# Mutating a nanobody against a YkuD domain-containing protein

The target is a YkuD domain-containing protein from Pseudomonadota, and its sequence may represent a single domain: MKKSLMFFSVLLMASTAIADSFWDHNGSTMRLQDYGNKRVFTYEYPSVKMQKAGVHQGDVLFNGFKKGDKYYGTARVFSKYCDDSLPYKVNGNVYSGPKVVLIGTRDSYSAGCIPNGRKVTDKLVFTYISSE

The starting binder is a 123-residue nanobody (VHH): QVQLQESGGGLVQAGGSLRLSCAASGQTISKYVMGWFRQAPGKEREFVALIVMFIARTYYADSVQGRFTISRDNAETTVYLQMNSLKPEDTAVYYCAAARRPRRFTDDDFDYWGQGTQVTVSS

Modelled complex:
Amino acid sequence: MKKSLMFFSVLLMASTAIADSFWDHNGSTMRLQDYGNKRVFTYEYPSVKMQKAGVHQGDVLFNGFKKGDKYYGTARVFSKYCDDSLPYKVNGNVYSGPKVVLIGTRDSYSAGCIPNGRKVTDKLVFTYISSE
Amino acid sequence: QVQLQESGGGLVQAGGSLRLSCAASGQTISKYVMGWFRQAPGKEREFVALIVMFIARTYYADSVQGRFTISRDNAETTVYLQMNSLKPEDTAVYYCAAARRPRRFTDDDFDYWGQGTQVTVSS
Repeated sequence: MKKSLMFFSVLLMASTAIADSFWDHNGSTMRLQDYGNKRVFTYEYPSVKMQKAGVHQGDVLFNGFKKGDKYYGTARVFSKYCDDSLPYKVNGNVYSGPKVVLIGTRDSYSAGCIPNGRKVTDKLVFTYISSE
Repeated sequence: QVQLQESGGGLVQAGGSLRLSCAASGQTISKYVMGWFRQAPGKEREFVALIVMFIARTYYADSVQGRFTISRDNAETTVYLQMNSLKPEDTAVYYCAAARRPRRFTDDDFDYWGQGTQVTVSS
């Protein structure tokens, strides 16, 4: 009876350090994480206004994908009146500079984070500062 | 170890100006977040201004926005606080502080502190 030798290969996932980049968004310092076609903007140093709205370092403003010069994915509204962020779909373009401009239409909310039946269009502008 | 020394405090009349300096030694501060905090008598130490050294991004407390300016020298060894349109409410001991990556703009998140310099604004 032949004994099968089963080799368990431990895959050492060498984390390739991908340099994050820093971007301005409305006076907040944002961190862009770049994983192939995936793109994530997180707050690194929120503006004082965003801190008062309950935004902390590491909170995700946008996650999605880049295809060519286009971004598409999900952005979030933050409110001190809600425990959860309020997601909506956005898309937009990368411009020279570099600059990213995302546009999306979302619900408008009343106090207590209740949709009020109206829609608003948001424009998110990210202007490159530096890389790590 | 980063050592921080403030200077430039003093007595000034309301509406006047004063410039504080914070000299850093021991390690370079180019990768630090540098900040100014203040403590008035009977109050907790509060955030005034900060600069993320490697990107030169600045942040200000609402109470000083438009009146105070944080900056650095070209060698990135000194941080300044230009204080204009001073009010009696600005009277405090002013502290320079440093952190690598503070999570918030509170004194709990800063690792290195100067001894402080007194600013007194007379009415």

The site on the target spans strand residues Phe22, Asp24, Ser28, Thr29, Arg31, Glu44, Tyr45, Ile129 and Ser130, loop residues Gly27, Pro46, Ser47 and Gln57, and helical residues Val48, Gln51 and Lys52. The binder meets it with its three complementarity-determining regions (CDRs) and with framework residue Asp62, which forms a salt bridge to the target's Lys52. Numbering is sequential along each chain and follows no antibody scheme.

All structures and outcomes described here are unverified predictions from a structural model. Each mutant is made from the running best, initially the starting binder, and replaces it only if predicted to be better.

## 1. Position 55

If the binder undergoes p.Ile55Tyr, its complex with the target is predicted to form less readily. The original Ile55, in CDR2, rests against the target's Thr29 and Ile129. Tyr55 instead meets the target's Pro98 and Tyr128, and the binder adopts a different pose. A compact aliphatic side chain may fit the original spot better than a long aromatic one with a polar tip. The starting binder remains the running best.

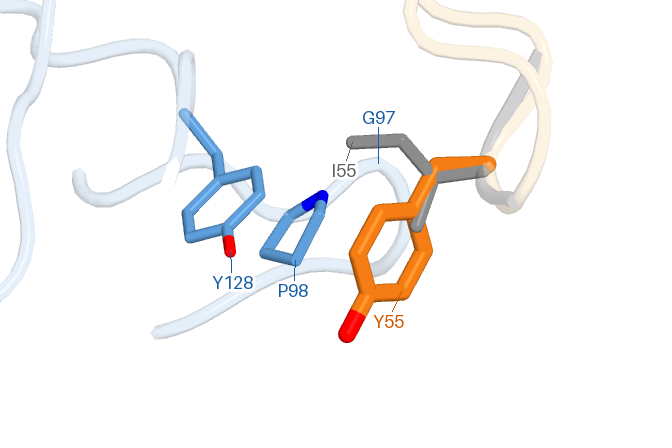
The p.Ile55Tyr mutation near target Gly97, Pro98 and Tyr128, with the old binder laid onto the new pose; in close-ups the old side chain is gray, the new one orange and the target's residues blue. Only one of the repeated predictions is pictured each time, with dashes for its possible hydrogen bonds; only those that persist from model to model count as bonds in the text.

## 2. Positions 54 and 55

Combining p.Phe54Leu with p.Ile55His likely disfavors complex formation strongly. In CDR2, Phe54 originally lies against the target's Phe22, whereas Leu54 finds no lasting partner. His55 takes up contact with Phe22 but leaves Thr29 and Ile129.

Farther along the loop, the binder's Arg57 loses its hydrogen bond to the backbone of target Ser28, and its Tyr59 loses contact with target Ser47. Two less hydrophobic or smaller surfaces may seat CDR2 poorly, although the mutations' effects cannot be separated. Neither is kept.

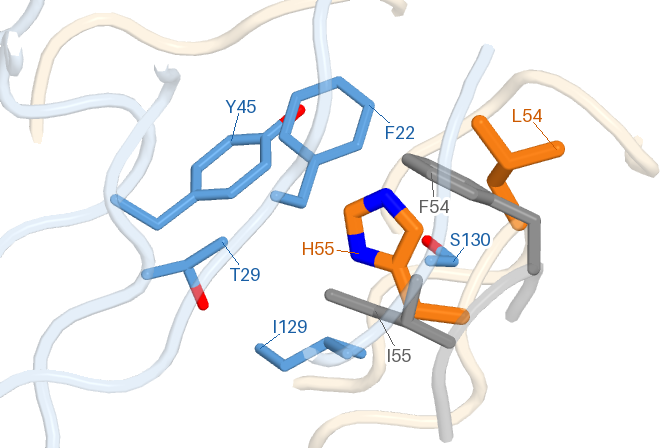
The p.Phe54Leu and p.Ile55His mutations with target Phe22, Thr29, Tyr45, Ile129 and Ser130.

## 3. Positions 103 and 105

Relative to the running best, the predicted binding outcome for p.Arg103Lys with p.Phe105Trp is a large loss. Both positions lie in CDR3. Arg103 only grazes the target's Gln57, while Phe105 sits against the target's Tyr45 and Gln51.

The model cannot place this mutant reliably, so there are no new contacts to interpret. Lysine preserves the charge at a peripheral position, which makes crowding by the larger tryptophan a plausible, though unisolated, cause. The pair is discarded.

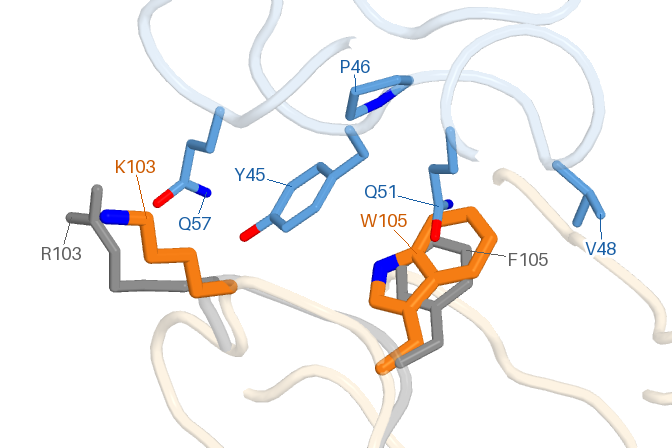
The p.Arg103Lys and p.Phe105Trp mutant laid onto the earlier pose, with target Tyr45, Pro46, Val48, Gln51 and Gln57.

## 4. Position 55

If the binder undergoes p.Ile55Asp, the complex is expected to form far less readily. Ile55 offers a hydrocarbon surface to the target's Thr29 and Ile129, and with aspartate in its place no dependable binding arrangement emerges. A carboxylate is costly to strip of water, and neither neighbor offers a compensating positive charge, which probably accounts for the loss. Ile55 stays.

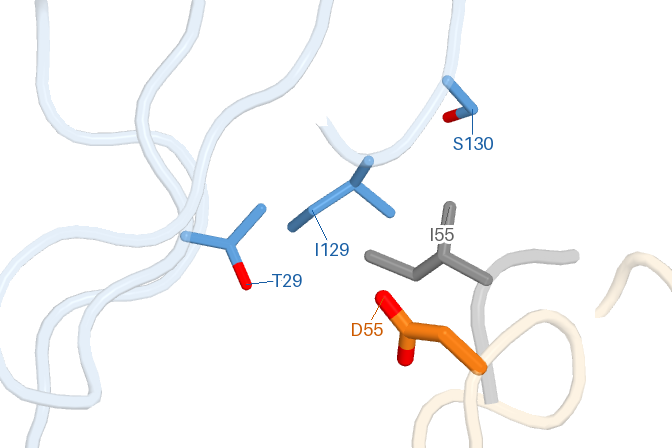
The p.Ile55Asp mutation with target Thr29, Ile129 and Ser130.

## 5. Positions 59 and 100

Together, p.Tyr59Trp and p.Arg100Gly likely disfavor complex formation by a wide margin. Tyr59, in CDR2, hydrogen-bonds to the backbone of target Thr29 and Tyr45 and to the Thr29 side chain, while lying against target Tyr45 and Ser47. Arg100, in CDR3, merely brushes that same Tyr45.

The mutant's position on the target is uncertain. Tryptophan remains aromatic, but it is wider and lacks tyrosine's hydroxyl, and glycine may loosen CDR3. Either could contribute, and both are dropped.

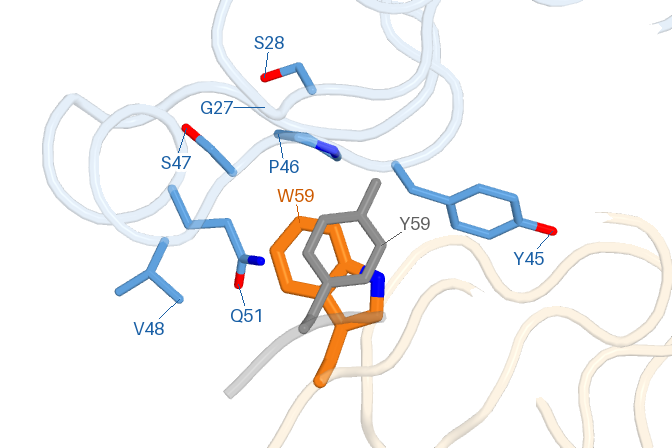
The p.Tyr59Trp mutation with target Gly27, Ser28, Tyr45, Pro46, Ser47, Val48 and Gln51.

## 6. Position 57

Against the running best, the computed binding outcome for p.Arg57Glu is a large loss. The binder's Arg57, in CDR2, lies along the target's Asp24 and forms a salt bridge with it. It also hydrogen-bonds to target Thr29 and to the backbone of target Gly27 and Ser28.

The model finds no convincing placement for the mutant. Glutamate would set a negative charge near Asp24 and cannot reproduce arginine's hydrogen-bond donors, so both charge and bonding pattern probably matter. Arg57 is retained.

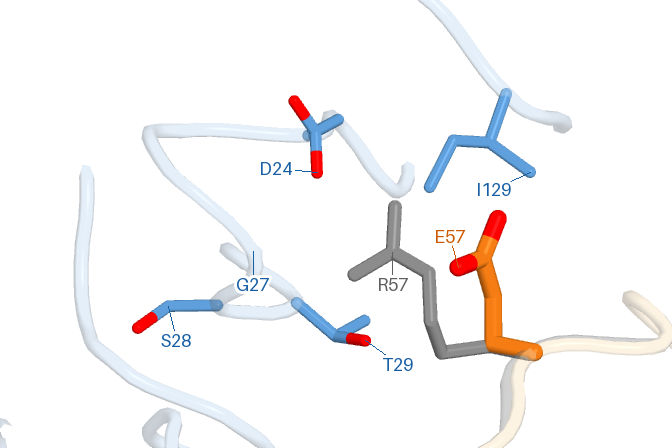
The p.Arg57Glu mutant laid onto the earlier pose, with target Asp24, Gly27, Ser28, Thr29 and Ile129.

## 7. Positions 59 and 105

If the binder undergoes p.Tyr59Gly and p.Phe105Ile, the complex is predicted to form much less readily. The binder's Tyr59 and Phe105 both bring aromatic rings to the target's Tyr45. Glycine removes the first ring along with its hydroxyl, and isoleucine replaces the second with a smaller, branched group.

No reliable model of the complex results. Reduced coverage of Tyr45 is a reasonable explanation, though the loss cannot be assigned to either mutation alone. The running best is unchanged.

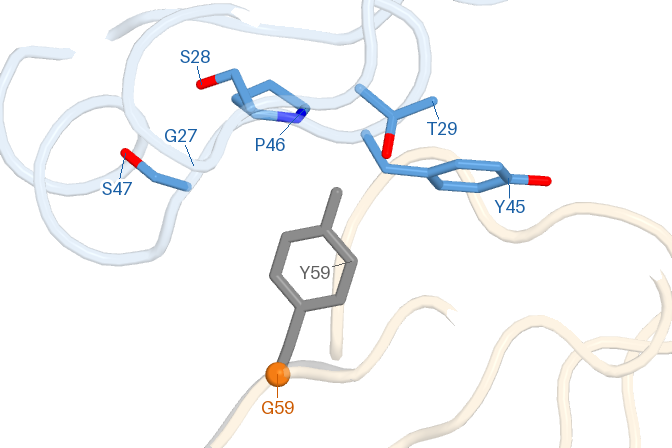
The p.Tyr59Gly and p.Phe105Ile mutant laid onto the earlier pose, with target Gly27, Ser28, Thr29, Tyr45, Pro46 and Ser47.

## 8. Positions 54 and 55

The pairing of p.Phe54Thr and p.Ile55Gly likely disfavors complex formation severely. The original residues cover the target's Phe22, Thr29 and Ile129. Threonine is small and partly polar, and glycine has no side chain, so CDR2 gives up much of the nonpolar surface it presents there. This may be why the mutant settles into no clear position. Neither mutation is carried forward.

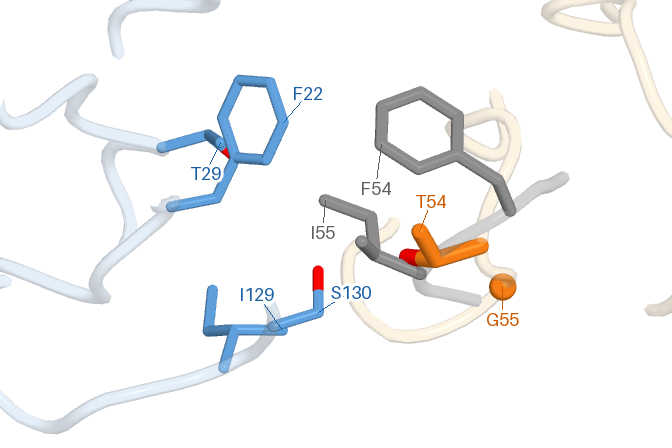
The p.Phe54Thr and p.Ile55Gly mutant laid onto the earlier pose, with target Phe22, Thr29, Ile129 and Ser130.

## 9. Positions 52 and 56

Compared with the running best, the predicted binding outcome for p.Val52Ile with p.Ala56Ser is a gain. In CDR2, Ile52 lies against the target's Tyr45 as valine does, but with one more carbon. Position 56 makes no persistent contact with the target as either alanine or serine.

Nearby, the binder's Arg57 gains contact with target Ile129 and loses its hydrogen bond to the backbone of target Ser28. Isoleucine may fill the space beside Tyr45 more completely, or serine may subtly reshape the loop; the pair does not distinguish these possibilities. This mutant becomes the running best, and both mutations are carried forward.

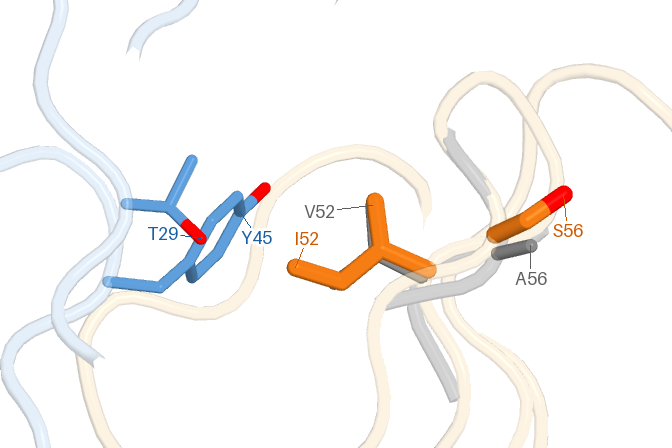
The p.Val52Ile and p.Ala56Ser mutations with target Thr29 and Tyr45.

## 10. Position 59

If the binder undergoes p.Tyr59Leu, the complex is expected to form far less readily. Leucine is hydrophobic, but it has neither the flat ring that Tyr59 sets against target Tyr45 and Ser47 nor a hydroxyl for hydrogen bonding around target Thr29. The mutant cannot be positioned with any certainty.

Here position 59 changes alone. Read alongside the tryptophan and glycine mutants, the result suggests that the site needs tyrosine's particular combination of shape and polarity. Tyr59 stays.

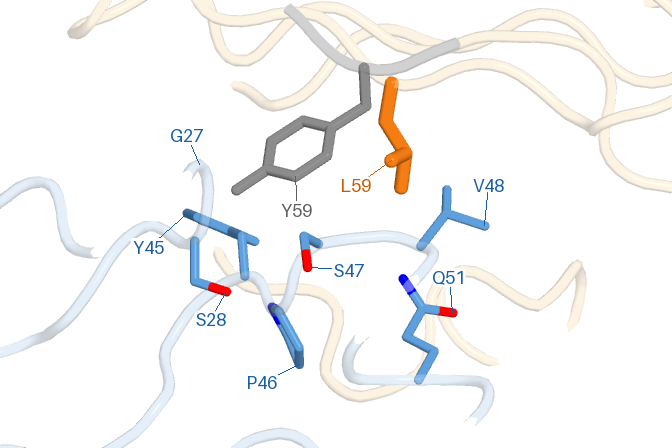
The p.Tyr59Leu mutation with target Gly27, Ser28, Tyr45, Pro46, Ser47, Val48 and Gln51.

## 11. Positions 55 and 101

Introducing p.Ile55Phe with p.Arg101Val likely disfavors complex formation strongly. In the running best, Ile55 now touches the target's Phe22 and Ile129. Arg101, in CDR3, forms a salt bridge with target Glu44 and rests against target Gln57, although it also approaches the like-charged target Arg31.

The model yields no trustworthy arrangement. Valine would relieve the repulsion but forfeit the salt bridge, and phenylalanine may be too bulky at position 55, as tyrosine appears to be. Their shares in the loss are unknown, and neither is kept.

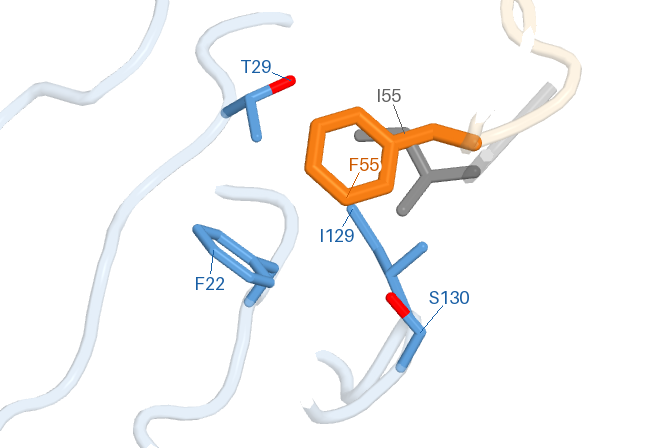
The p.Ile55Phe mutation with target Phe22, Thr29, Ile129 and Ser130.

## 12. Position 55

With the running best as the reference, the modelled binding outcome for p.Ile55Leu is a gain. Leu55 touches the same target residues as Ile55, Phe22 and Ile129, so the contacts alone do not explain the difference.

Leucine matches isoleucine in size and nonpolar character but branches one carbon farther from the backbone, which may ease its fit. A preference for a medium-sized aliphatic group is consistent with the poorer mutants carrying aromatic residues, aspartate or glycine here. The mutant becomes the running best, with Leu55 joining Ile52 and Ser56.

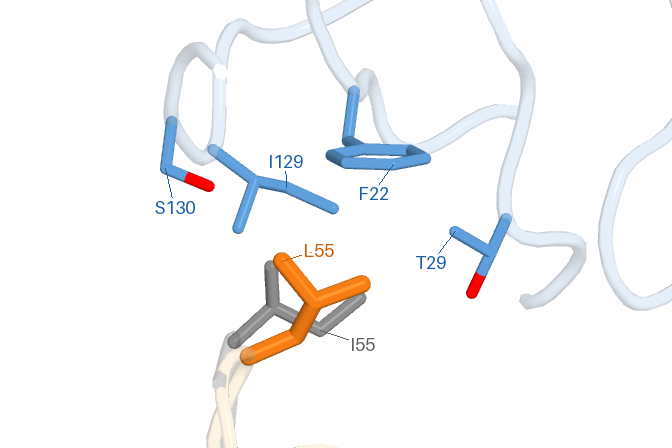
The p.Ile55Leu mutation with target Phe22, Thr29, Ile129 and Ser130.

## 13. Positions 101 and 105

If the binder undergoes p.Arg101Thr and p.Phe105Val, the complex is predicted to form much less readily. Threonine cannot replace Arg101's salt bridge to target Glu44, and valine has less reach than Phe105 toward target Tyr45 and Gln51. The resulting placement is unreliable.

CDR3 probably depends on one or both of the original side chains, but neither position is tested alone. Both mutations are set aside.

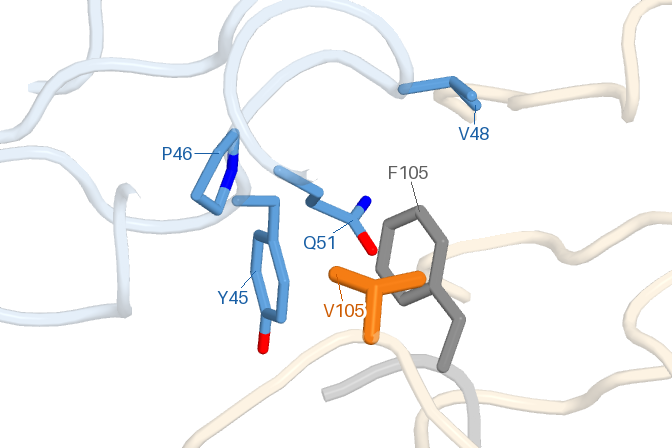
The p.Phe105Val mutation with target Tyr45, Pro46, Val48 and Gln51.

## 14. Positions 33 and 100

Together, p.Val33Ser and p.Arg100Ser likely disfavor complex formation by a large margin. Val33, in CDR1, presses against the target's Tyr45, which Arg100 touches only lightly. With both serines present, the model offers no well-defined complex.

Serine at position 33 would remove nonpolar surface beside the tyrosine ring. However, both mutants that replace Arg100 fare badly, so a role for that residue, perhaps in shaping CDR3, cannot be excluded. The running best stands.

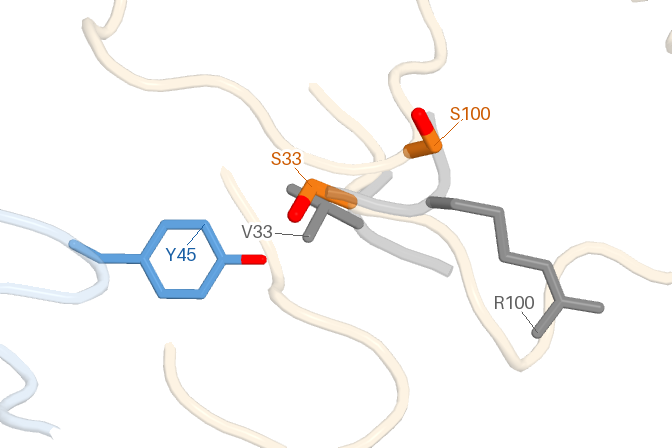
The p.Val33Ser and p.Arg100Ser mutations with target Tyr45.

## 15. Position 102

Relative to the running best, the predicted binding outcome for p.Pro102Gly is a large loss. Pro102, in CDR3, lays its ring against the target's Tyr45, and its backbone hydrogen-bonds to the target's Gln57. The glycine mutant has no credible placement.

Glycine could in principle make the same backbone bond. The loss therefore more likely reflects the missing ring contact, the greater flexibility of the loop, or both. Pro102 is retained.

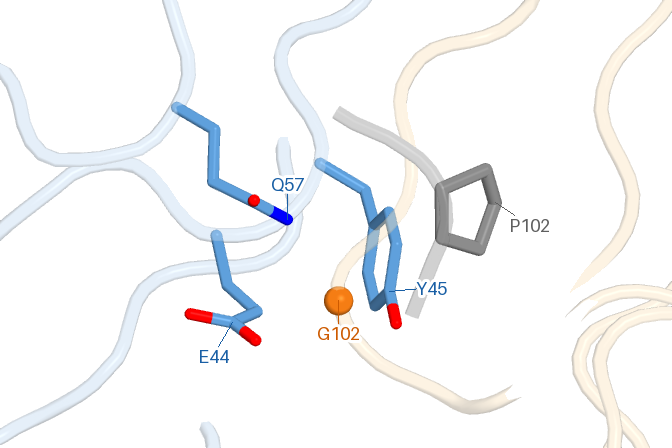
The p.Pro102Gly mutant laid onto the earlier pose, with target Glu44, Tyr45 and Gln57.

## The final design

The best design overall is mutant 12, which carries p.Val52Ile, p.Ile55Leu and p.Ala56Ser, all in CDR2. It is predicted to bind far better than the starting nanobody, and its interface is modelled with confidence.

Its sequence is: QVQLQESGGGLVQAGGSLRLSCAASGQTISKYVMGWFRQAPGKEREFVALIIMFLSRTYYADSVQGRFTISRDNAETTVYLQMNSLKPEDTAVYYCAAARRPRRFTDDDFDYWGQGTQVTVSS

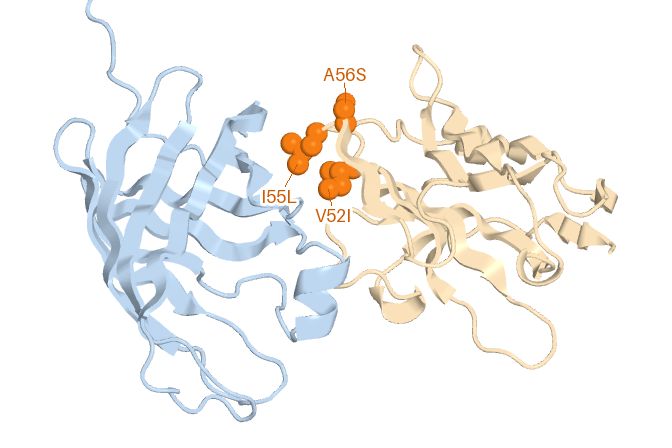
The whole final complex, with the target in pale blue, the binder in pale orange and the side chains that differ from the start as orange spheres.

## What the target wants from a binder

The predictions favor close coverage of the target's Tyr45, supplied by the binder's Val33, Ile52, Tyr59, Pro102 and Phe105. Single mutations support tyrosine at 59, which also hydrogen-bonds to target Thr29 and nearby backbone, and a rigid proline at 102. The case for small aliphatic residues at 33 and 52 and for phenylalanine at 105 rests on contacts and paired mutations, as does any benefit from Ser56.

At the target's Phe22 and Ile129, the predictions favor a medium-sized aliphatic residue at binder position 55, with leucine the best of those tried, probably helped by the ring of Phe54. They also favor complementary charges, most clearly binder Arg57 opposite target Asp24. Binder Arg101 pairs with target Glu44, and binder Asp62 with target Lys52, although the former is never changed alone and the latter is untested.

The modelled results argue against negative charge at binder positions 55 and 57, aromatic bulk at 55, replacing Tyr59, and shrinking the side chains that surround the target's Tyr45. The predicted gains come from conservative changes in CDR2 that preserve these main interactions.